Side-chain edits in an antibody Fv modeled against a phage ANTAR domain protein

The target was an ANTAR domain-containing protein, or possibly one domain of it, from an unclassified Caudoviricetes phage. Its site was a helical surface combining charged, polar and aliphatic side chains. All structures and effects on binding were computed, and none was tested experimentally.

Target: MGGPVSQVLPASHDKGASRMTDTLTTELRAKAELDEICKRLDSAGLLVAEIRGHLLVGNIEAAMAVARKADLDLTRALSGVIRIISELDQHNGR

Starting Fv: VH: EVQLVESGGGLVQPGGSLRLSCAASEFTISDYDMSWVRQAPGKGLEWVSVITDNGLGYYADSVKGRFTISRDSSKNTLYLQMNSLRAEDTAVYYCARGGDYFQLDYWGQGTLVTVSS VL: DIQMTQPPSPLFASVGDRVTITCRASQSVIARVAWYQQKPGKAPKLLIYKANILQSGVPSRFSGSGSETEFTLTISSLQPDDFATYYCQQLLKDPYTFGQGTKVEIK

Backbone model:
Amino acid sequence: MGGPVSQVLPASHDKGASRMTDTLTTELRAKAELDEICKRLDSAGLLVAEIRGHLLVGNIEAAMAVARKADLDLTRALSGVIRIISELDQHNGR
Amino acid sequence: EVQLVESGGGLVQPGGSLRLSCAASEFTISDYDMSWVRQAPGKGLEWVSVITDNGLGYYADSVKGRFTISRDSSKNTLYLQMNSLRAEDTAVYYCARGGDYFQLDYWGQGTLVTVSS
Amino acid sequence: DIQMTQPPSPLFASVGDRVTITCRASQSVIARVAWYQQKPGKAPKLLIYKANILQSGVPSRFSGSGSETEFTLTISSLQPDDFATYYCQQLLKDPYTFGQGTKVEIK
């Protein structure tokens, strides 16, 4: 969800609750992003292993279908990693 | 057939707010990435926002902090809440469905938002 | 942000011509490019995704090529229905930017 970004307040001001809320939201977003990446990579790993089985029995059509599914998972995982990198780059530029 | 129907556009003053809706049929909206793309009169296409199938929203810098993308799965409807509107937000707003490689495979007809005094 | 540049518009052509529209990305987008057709007063229509995969229902006279920064949309034999504006879009990372469009007009 997009909303106003909390500002860093002066040291004498109690900012703990606002910072904790922002940190918690960031952690929840990052967890959701990483969970999706891991889910996609796990699925792709299983699908790639399955390709070998189809090739061993000469079923080229099935091997191609499984490879396309792996391609979809890897594409989604890559997008997720690129997104993580962009978010980390923004933190480094602070 | 897959259909997307936008509504909620209109004339609004600078600083005002507007909520756009996009009703989807023949597919479950939460199964797909859903996007908003806008087009100012006589101009090209500009990506505005996406909500991913797992519910995370991402925004163009020009609208970040002012616009909020959301969905209501029970109504199969995508929303764009637009606050603090500016003249440069004047455009036709399209909702679009993302395919497996993020390509925008189905588009609505668009709804016009005019921000003017 | 990744910028997508299309050459100056309009591009003039006649029915039957082979038409090539180009799009340059400011960095490699690893074939993550889609092409759209738009006619006045209408929503865009997806033609090509992943640089060279034809969307279902799109005529086979449309094709795409490219893999890193240089991409082309080719119409092998221009038909009257093909006079429109064409946009490329990169889909590697948000913001998922579009080119400024190339209008194909009758010569």

Residues were numbered sequentially along each chain, rather than by an antibody scheme. The site comprised target R29, A32, E33 and E36, together with one face of the stretch from R68 to Q90. Each mutant was built on the running best, initially the starting Fv, and compared with it.

Heavy-chain G57Y+D100L had a large loss of binding as its predicted consequence. In CDR-H2, the G57 backbone had hydrogen-bonded to target R29. In CDR-H3, D100 had rested against target L72 and made a backbone hydrogen bond to R76. The mutant could not be placed reliably on the target. Tyrosine may have disturbed a backbone shape suited to glycine, or leucine may have removed a useful charge near R76, but the effects were not separated.

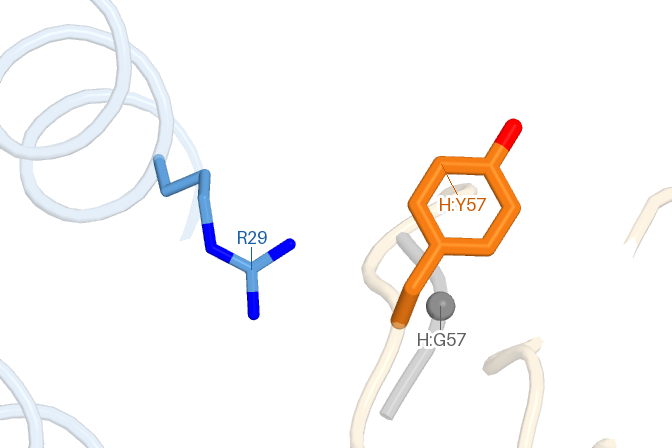
Heavy-chain G57Y near target R29, with the old side chain in gray, the new one in orange and target residues in blue. Each close-up shows one of several predicted models, with close polar atoms joined by dashes; some don't hold up in repeat predictions, and the text doesn't count them.

The model indicated that heavy-chain Y58F weakened the interface. This CDR-H2 tyrosine had hydrogen-bonded to target E33 while lying against R83, and the mutant's binding position was uncertain. Because phenylalanine keeps the ring and lacks only the hydroxyl, the bond to E33 was probably the important loss.

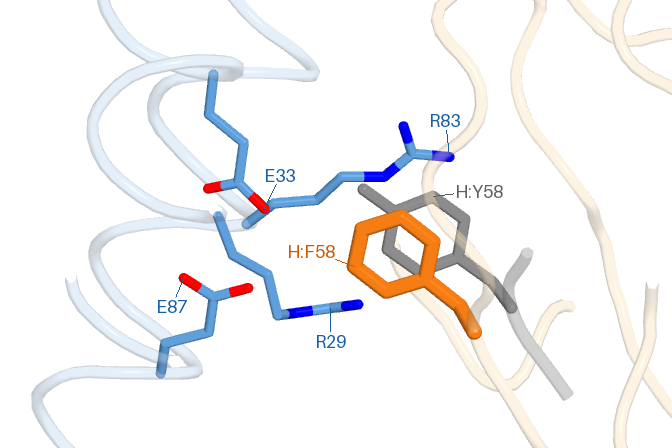
Heavy-chain Y58F with target R29, E33, R83 and E87.

Introducing heavy-chain Y101R gave looser predicted binding. The CDR-H3 tyrosine had hydrogen-bonded to target D71 and packed against D71 and T75. Arginine could in principle pair with the aspartate, but no dependable arrangement emerged, suggesting that a flexible cation was a poor substitute for the ring.

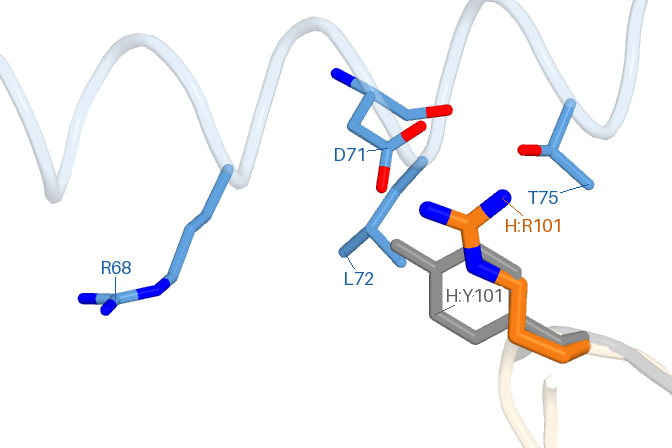
Heavy-chain Y101R, laid onto the earlier design's pose, with target R68, D71, L72 and T75.

Predicted affinity after heavy-chain G99S stood about level with that of the running best. This CDR-H3 position bonded to target R76 through its backbone both before and after, an interaction that needs no particular side chain. The Fv shifted and heavy-chain D53 gained a salt bridge to target R40, without net benefit, and the edit was not kept.

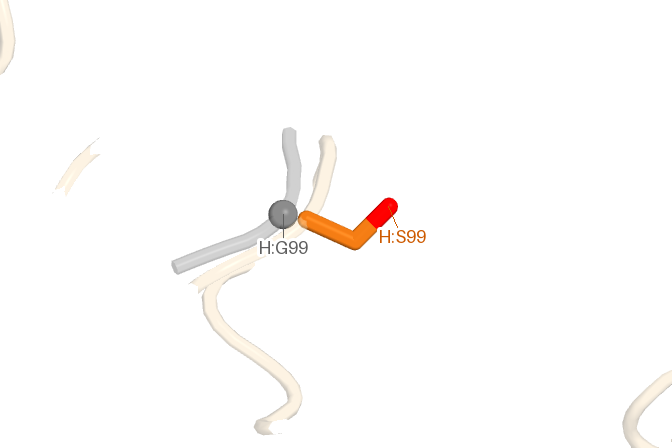
Heavy-chain G99S, with no target residue close enough to be drawn.

For heavy-chain F102L, the computed result was a loss of binding. The CDR-H3 phenylalanine had lain against target R76 and S79, whereas the mutant had no well-defined placement. Leucine is also hydrophobic, but presumably lacked the broad, flat face that fits along an arginine side chain.

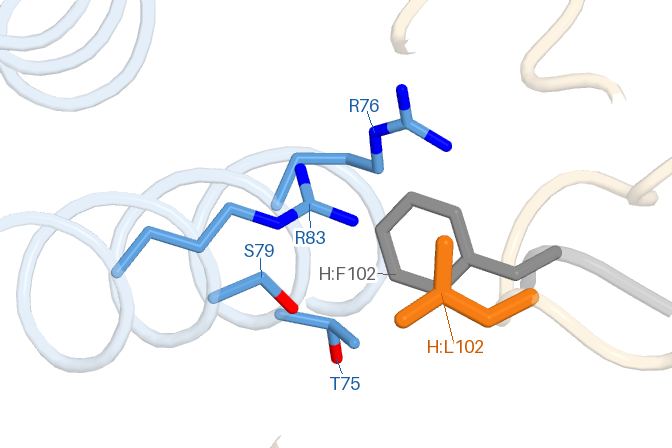
Heavy-chain F102L with target T75, R76, S79 and R83.

According to the model, heavy-chain L56E + light-chain K93N greatly weakened the interface. L56, in CDR-H2, had covered target A32 and E33, and K93, in CDR-L3, had leaned on target I82. The new contacts could not be established with confidence. Glutamate might have been repelled by E33, and the shorter asparagine might have lost reach to I82, but neither was tried alone.

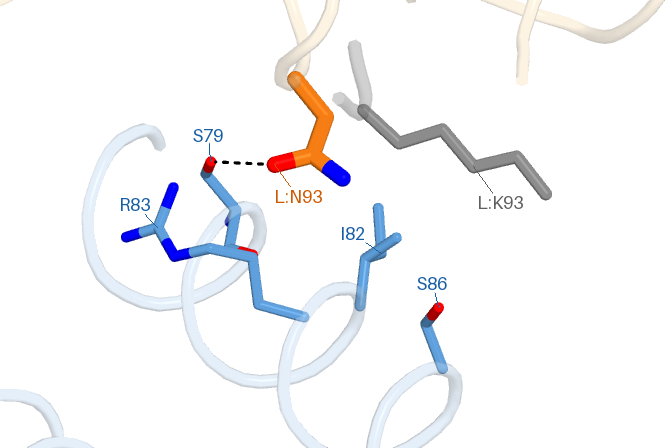
Light-chain K93N with target S79, I82, R83 and S86.

With light-chain R32N introduced, binding was expected to tighten. The CDR-L1 arginine had pressed against target T75, which asparagine only grazed. Light-chain K50 gained a hydrogen bond to T75, and heavy-chain D53 no longer lay close to the like-charged target E36. Removing a long cation may have given K50 better access to the helix. This mutant became the running best.

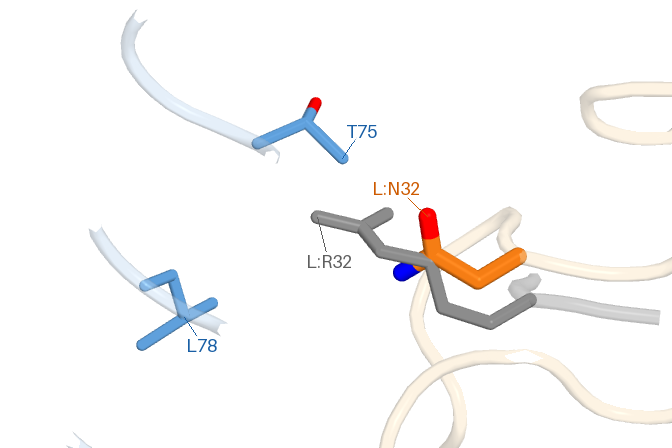
Light-chain R32N with target T75 and L78.

Computed affinity after heavy-chain D105E was essentially unchanged. Neither acid made a lasting target contact from this CDR-H3 position, so the extra methylene apparently had little to act on. Aspartate was retained.

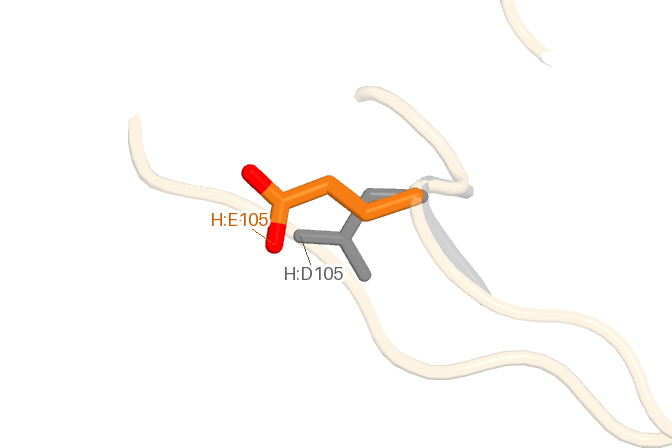
Heavy-chain D105E, with no target residue near enough to appear.

Heavy-chain T52Y + light-chain A31S produced a predicted gain in binding. In CDR-H2, threonine had scarcely reached target R83, whereas tyrosine both packed against it and hydrogen-bonded to it. Light-chain Y96 meanwhile lost its own hydrogen bond to R83. Position 31, in CDR-L1, made no steady contact as either residue. The contacts pointed toward the tyrosine, although the pairing left its share unproven. Both edits were carried forward.

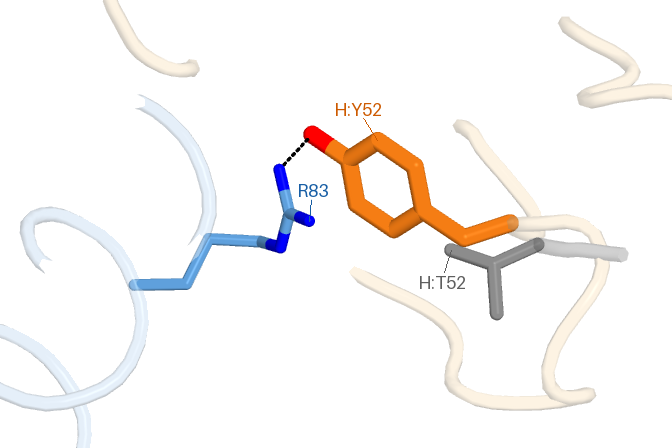
Heavy-chain T52Y with target R83.

In the model, heavy-chain Y101E severely weakened the interface. In the running best, tyrosine had hydrogen-bonded to target D71 and the backbone of R68 and L72, while packing against D71, L72 and T75. Glutamate kept only the L72 packing and put a negative charge beside D71, and the Fv shifted. Repulsion probably compounded the loss of the ring.

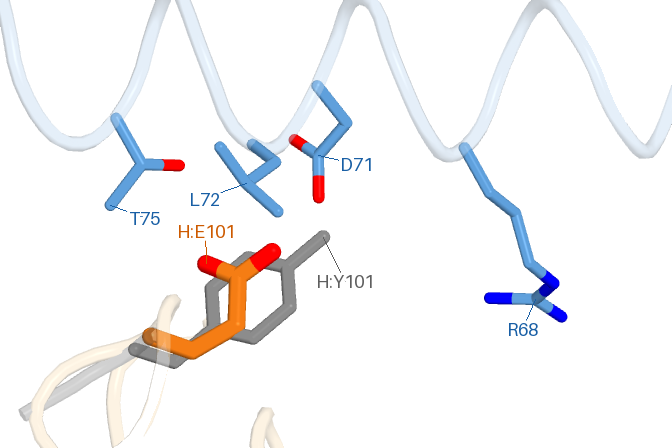
Heavy-chain Y101E with target R68, D71, L72 and T75.

Introducing heavy-chain F102M loosened predicted binding. Where phenylalanine had packed against target R76 and S79, methionine merely brushed R76, S79 and R83. Together with the leucine result, this suggested that the position needed an aromatic shape as well as hydrophobicity.

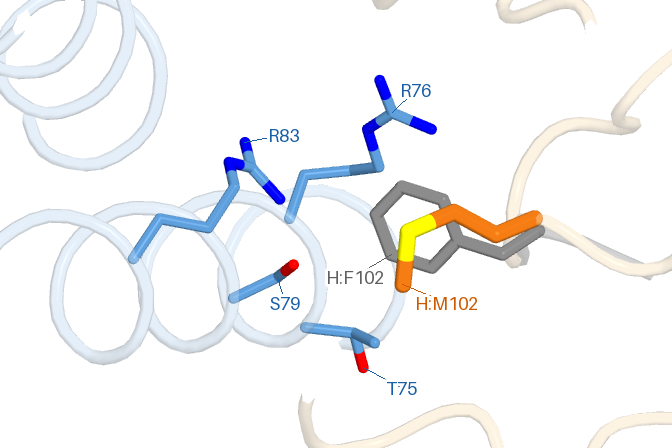
Heavy-chain F102M with target T75, R76, S79 and R83.

Expected affinity after heavy-chain Y59K+Y101L stood far below that of the running best. Position 59, in CDR-H2, had no stable target contact before or after. Leucine at 101 still packed against target L72 and T75 but lost the tyrosine's hydrogen bonds, and a regained bond from the heavy-chain G99 backbone to target R76 did not compensate. The decline fitted the other replacements of Y101, though an indirect effect of Y59K could not be excluded.

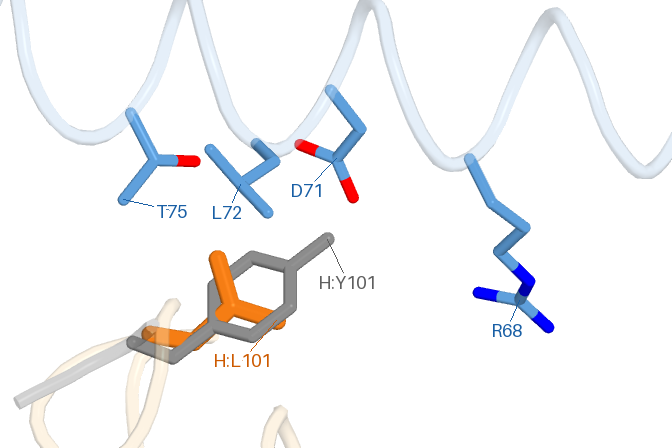
Heavy-chain Y101L with target R68, D71, L72 and T75.

The modeled consequence of light-chain Y96H was a gain in binding. The CDR-L3 tyrosine had by then only skimmed target S79 and R83, and histidine made no steady contact. The Fv shifted, however: light-chain L92 now packed against target L78, and light-chain D94 lay against R83 and recovered a salt bridge to it that had been present at the start. The smaller ring may have let the loop settle more closely. This mutant became the running best.

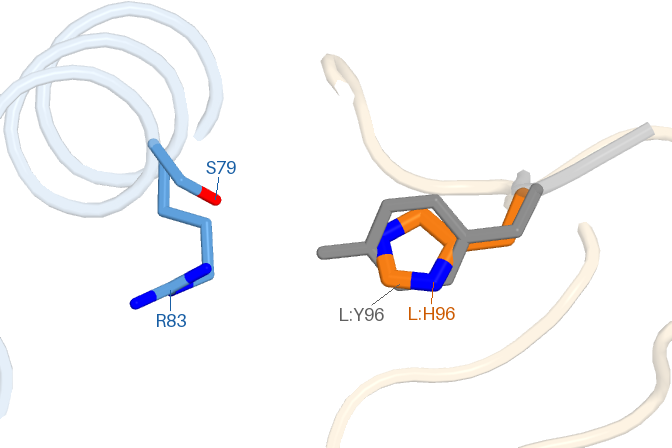
Light-chain Y96H with target S79 and R83.

The model indicated that light-chain K93Q left interface strength about the same. Glutamine packed against target I82 as lysine had, suggesting that this contact relied on the aliphatic stem more than the charge. The salt bridge from light-chain D94 to target R83 disappeared without an evident penalty. The edit was not adopted.

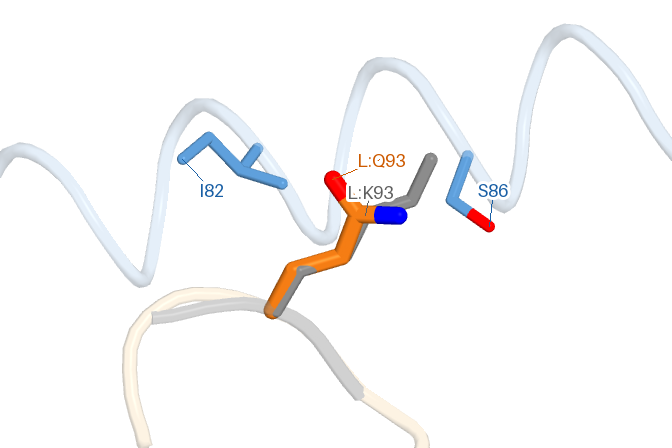
Light-chain K93Q with target I82 and S86.

When light-chain N32S was introduced, predicted binding held steady. Serine, like asparagine, made only glancing contact with target T75. The earlier gain at this position therefore seemed to come from removing arginine rather than from anything specific to asparagine, which stayed in place.

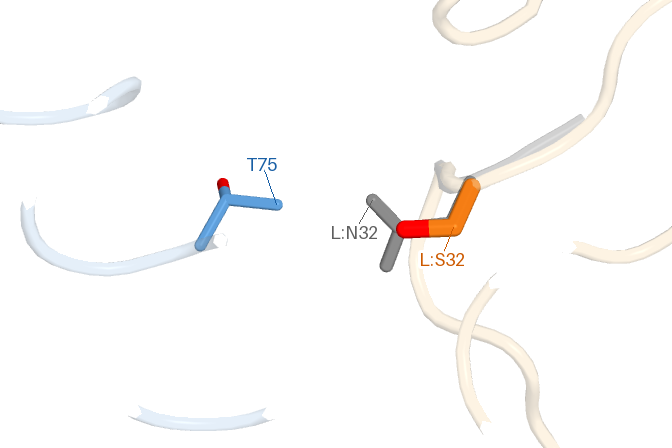
Light-chain N32S with target T75.

Predicted affinity after heavy-chain Y52G+N54D fell below that of the running best. Glycine gave up the tyrosine's packing and hydrogen bond with target R83. At position 54, also in CDR-H2, asparagine had lightly touched target A32 and E33, whereas aspartate made no persistent contact. The Fv shifted and heavy-chain L56 left A32, although heavy-chain G99 and Y101 gained hydrogen bonds to target R76 and the R68 backbone, respectively. Either the missing ring or the added acid near E33 could have contributed.

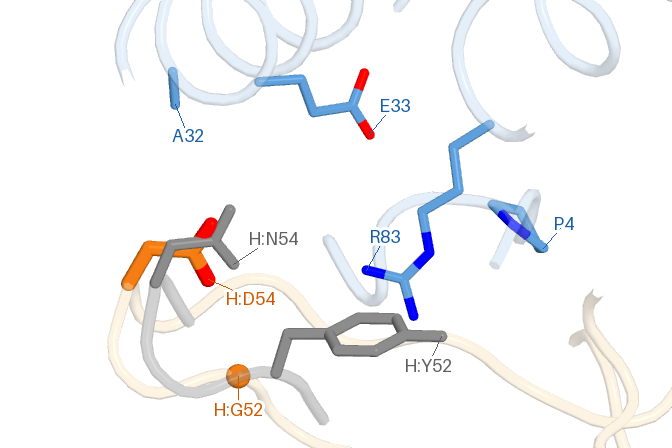
Heavy-chain Y52G+N54D with target P4, A32, E33 and R83.

Heavy-chain Y52W resulted in a computed loss of binding. Tryptophan still packed against target R83 but lacked the tyrosine's hydrogen bond, and the salt bridge from light-chain D94 to R83 was also lost. Since that bridge had vanished harmlessly with light-chain K93Q, the missing hydroxyl or the larger ring was the likelier cause.

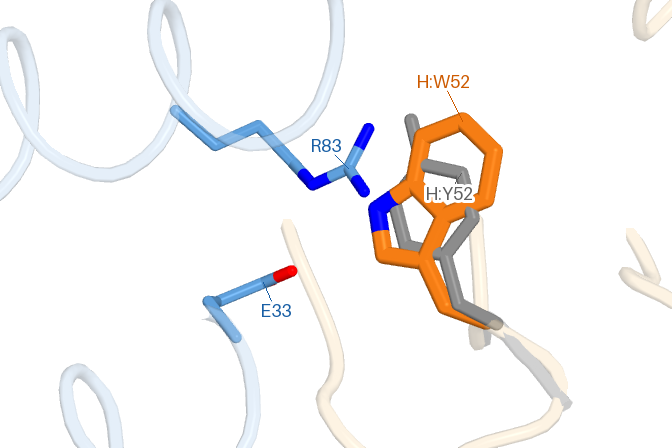
Heavy-chain Y52W with target E33 and R83.

The best design overall carried heavy-chain T52Y and light-chain A31S+R32N+Y96H. It was predicted to bind far better than the starting Fv, through a confidently modeled interface.

Final Fv: VH: EVQLVESGGGLVQPGGSLRLSCAASEFTISDYDMSWVRQAPGKGLEWVSVIYDNGLGYYADSVKGRFTISRDSSKNTLYLQMNSLRAEDTAVYYCARGGDYFQLDYWGQGTLVTVSS VL: DIQMTQPPSPLFASVGDRVTITCRASQSVISNVAWYQQKPGKAPKLLIYKANILQSGVPSRFSGSGSETEFTLTISSLQPDDFATYYCQQLLKDPHTFGQGTKVEIK

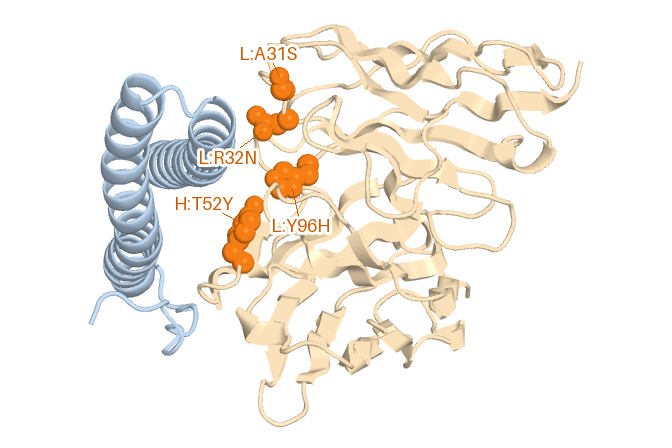
The final complex, with the target in pale blue, the binder in pale orange and side chains that differ from the start as orange spheres.

For this target, the predictions favored an interface carried by heavy-chain aromatic residues: tyrosine at 52 against target R83, tyrosine at 58 between E33 and R83, tyrosine at 101 over D71, L72 and T75, and phenylalanine at 102 against R76 and S79. The three tyrosines each supplied both packing and hydrogen bonding. Salt bridges from heavy-chain D33 to target R76 and light-chain K50 to target D71 accompanied them, though neither residue was varied. In the light chain, the predictions favored a small, neutral polar residue at 32 and histidine over tyrosine at 96, while lysine or glutamine served at 93 against target I82. They argued against replacing the key rings with aliphatic or charged side chains, dropping the tyrosine hydroxyls, or placing an acid beside target D71. Less certainly, because these positions changed only in paired edits, they supported keeping heavy-chain L56, G57 and D100.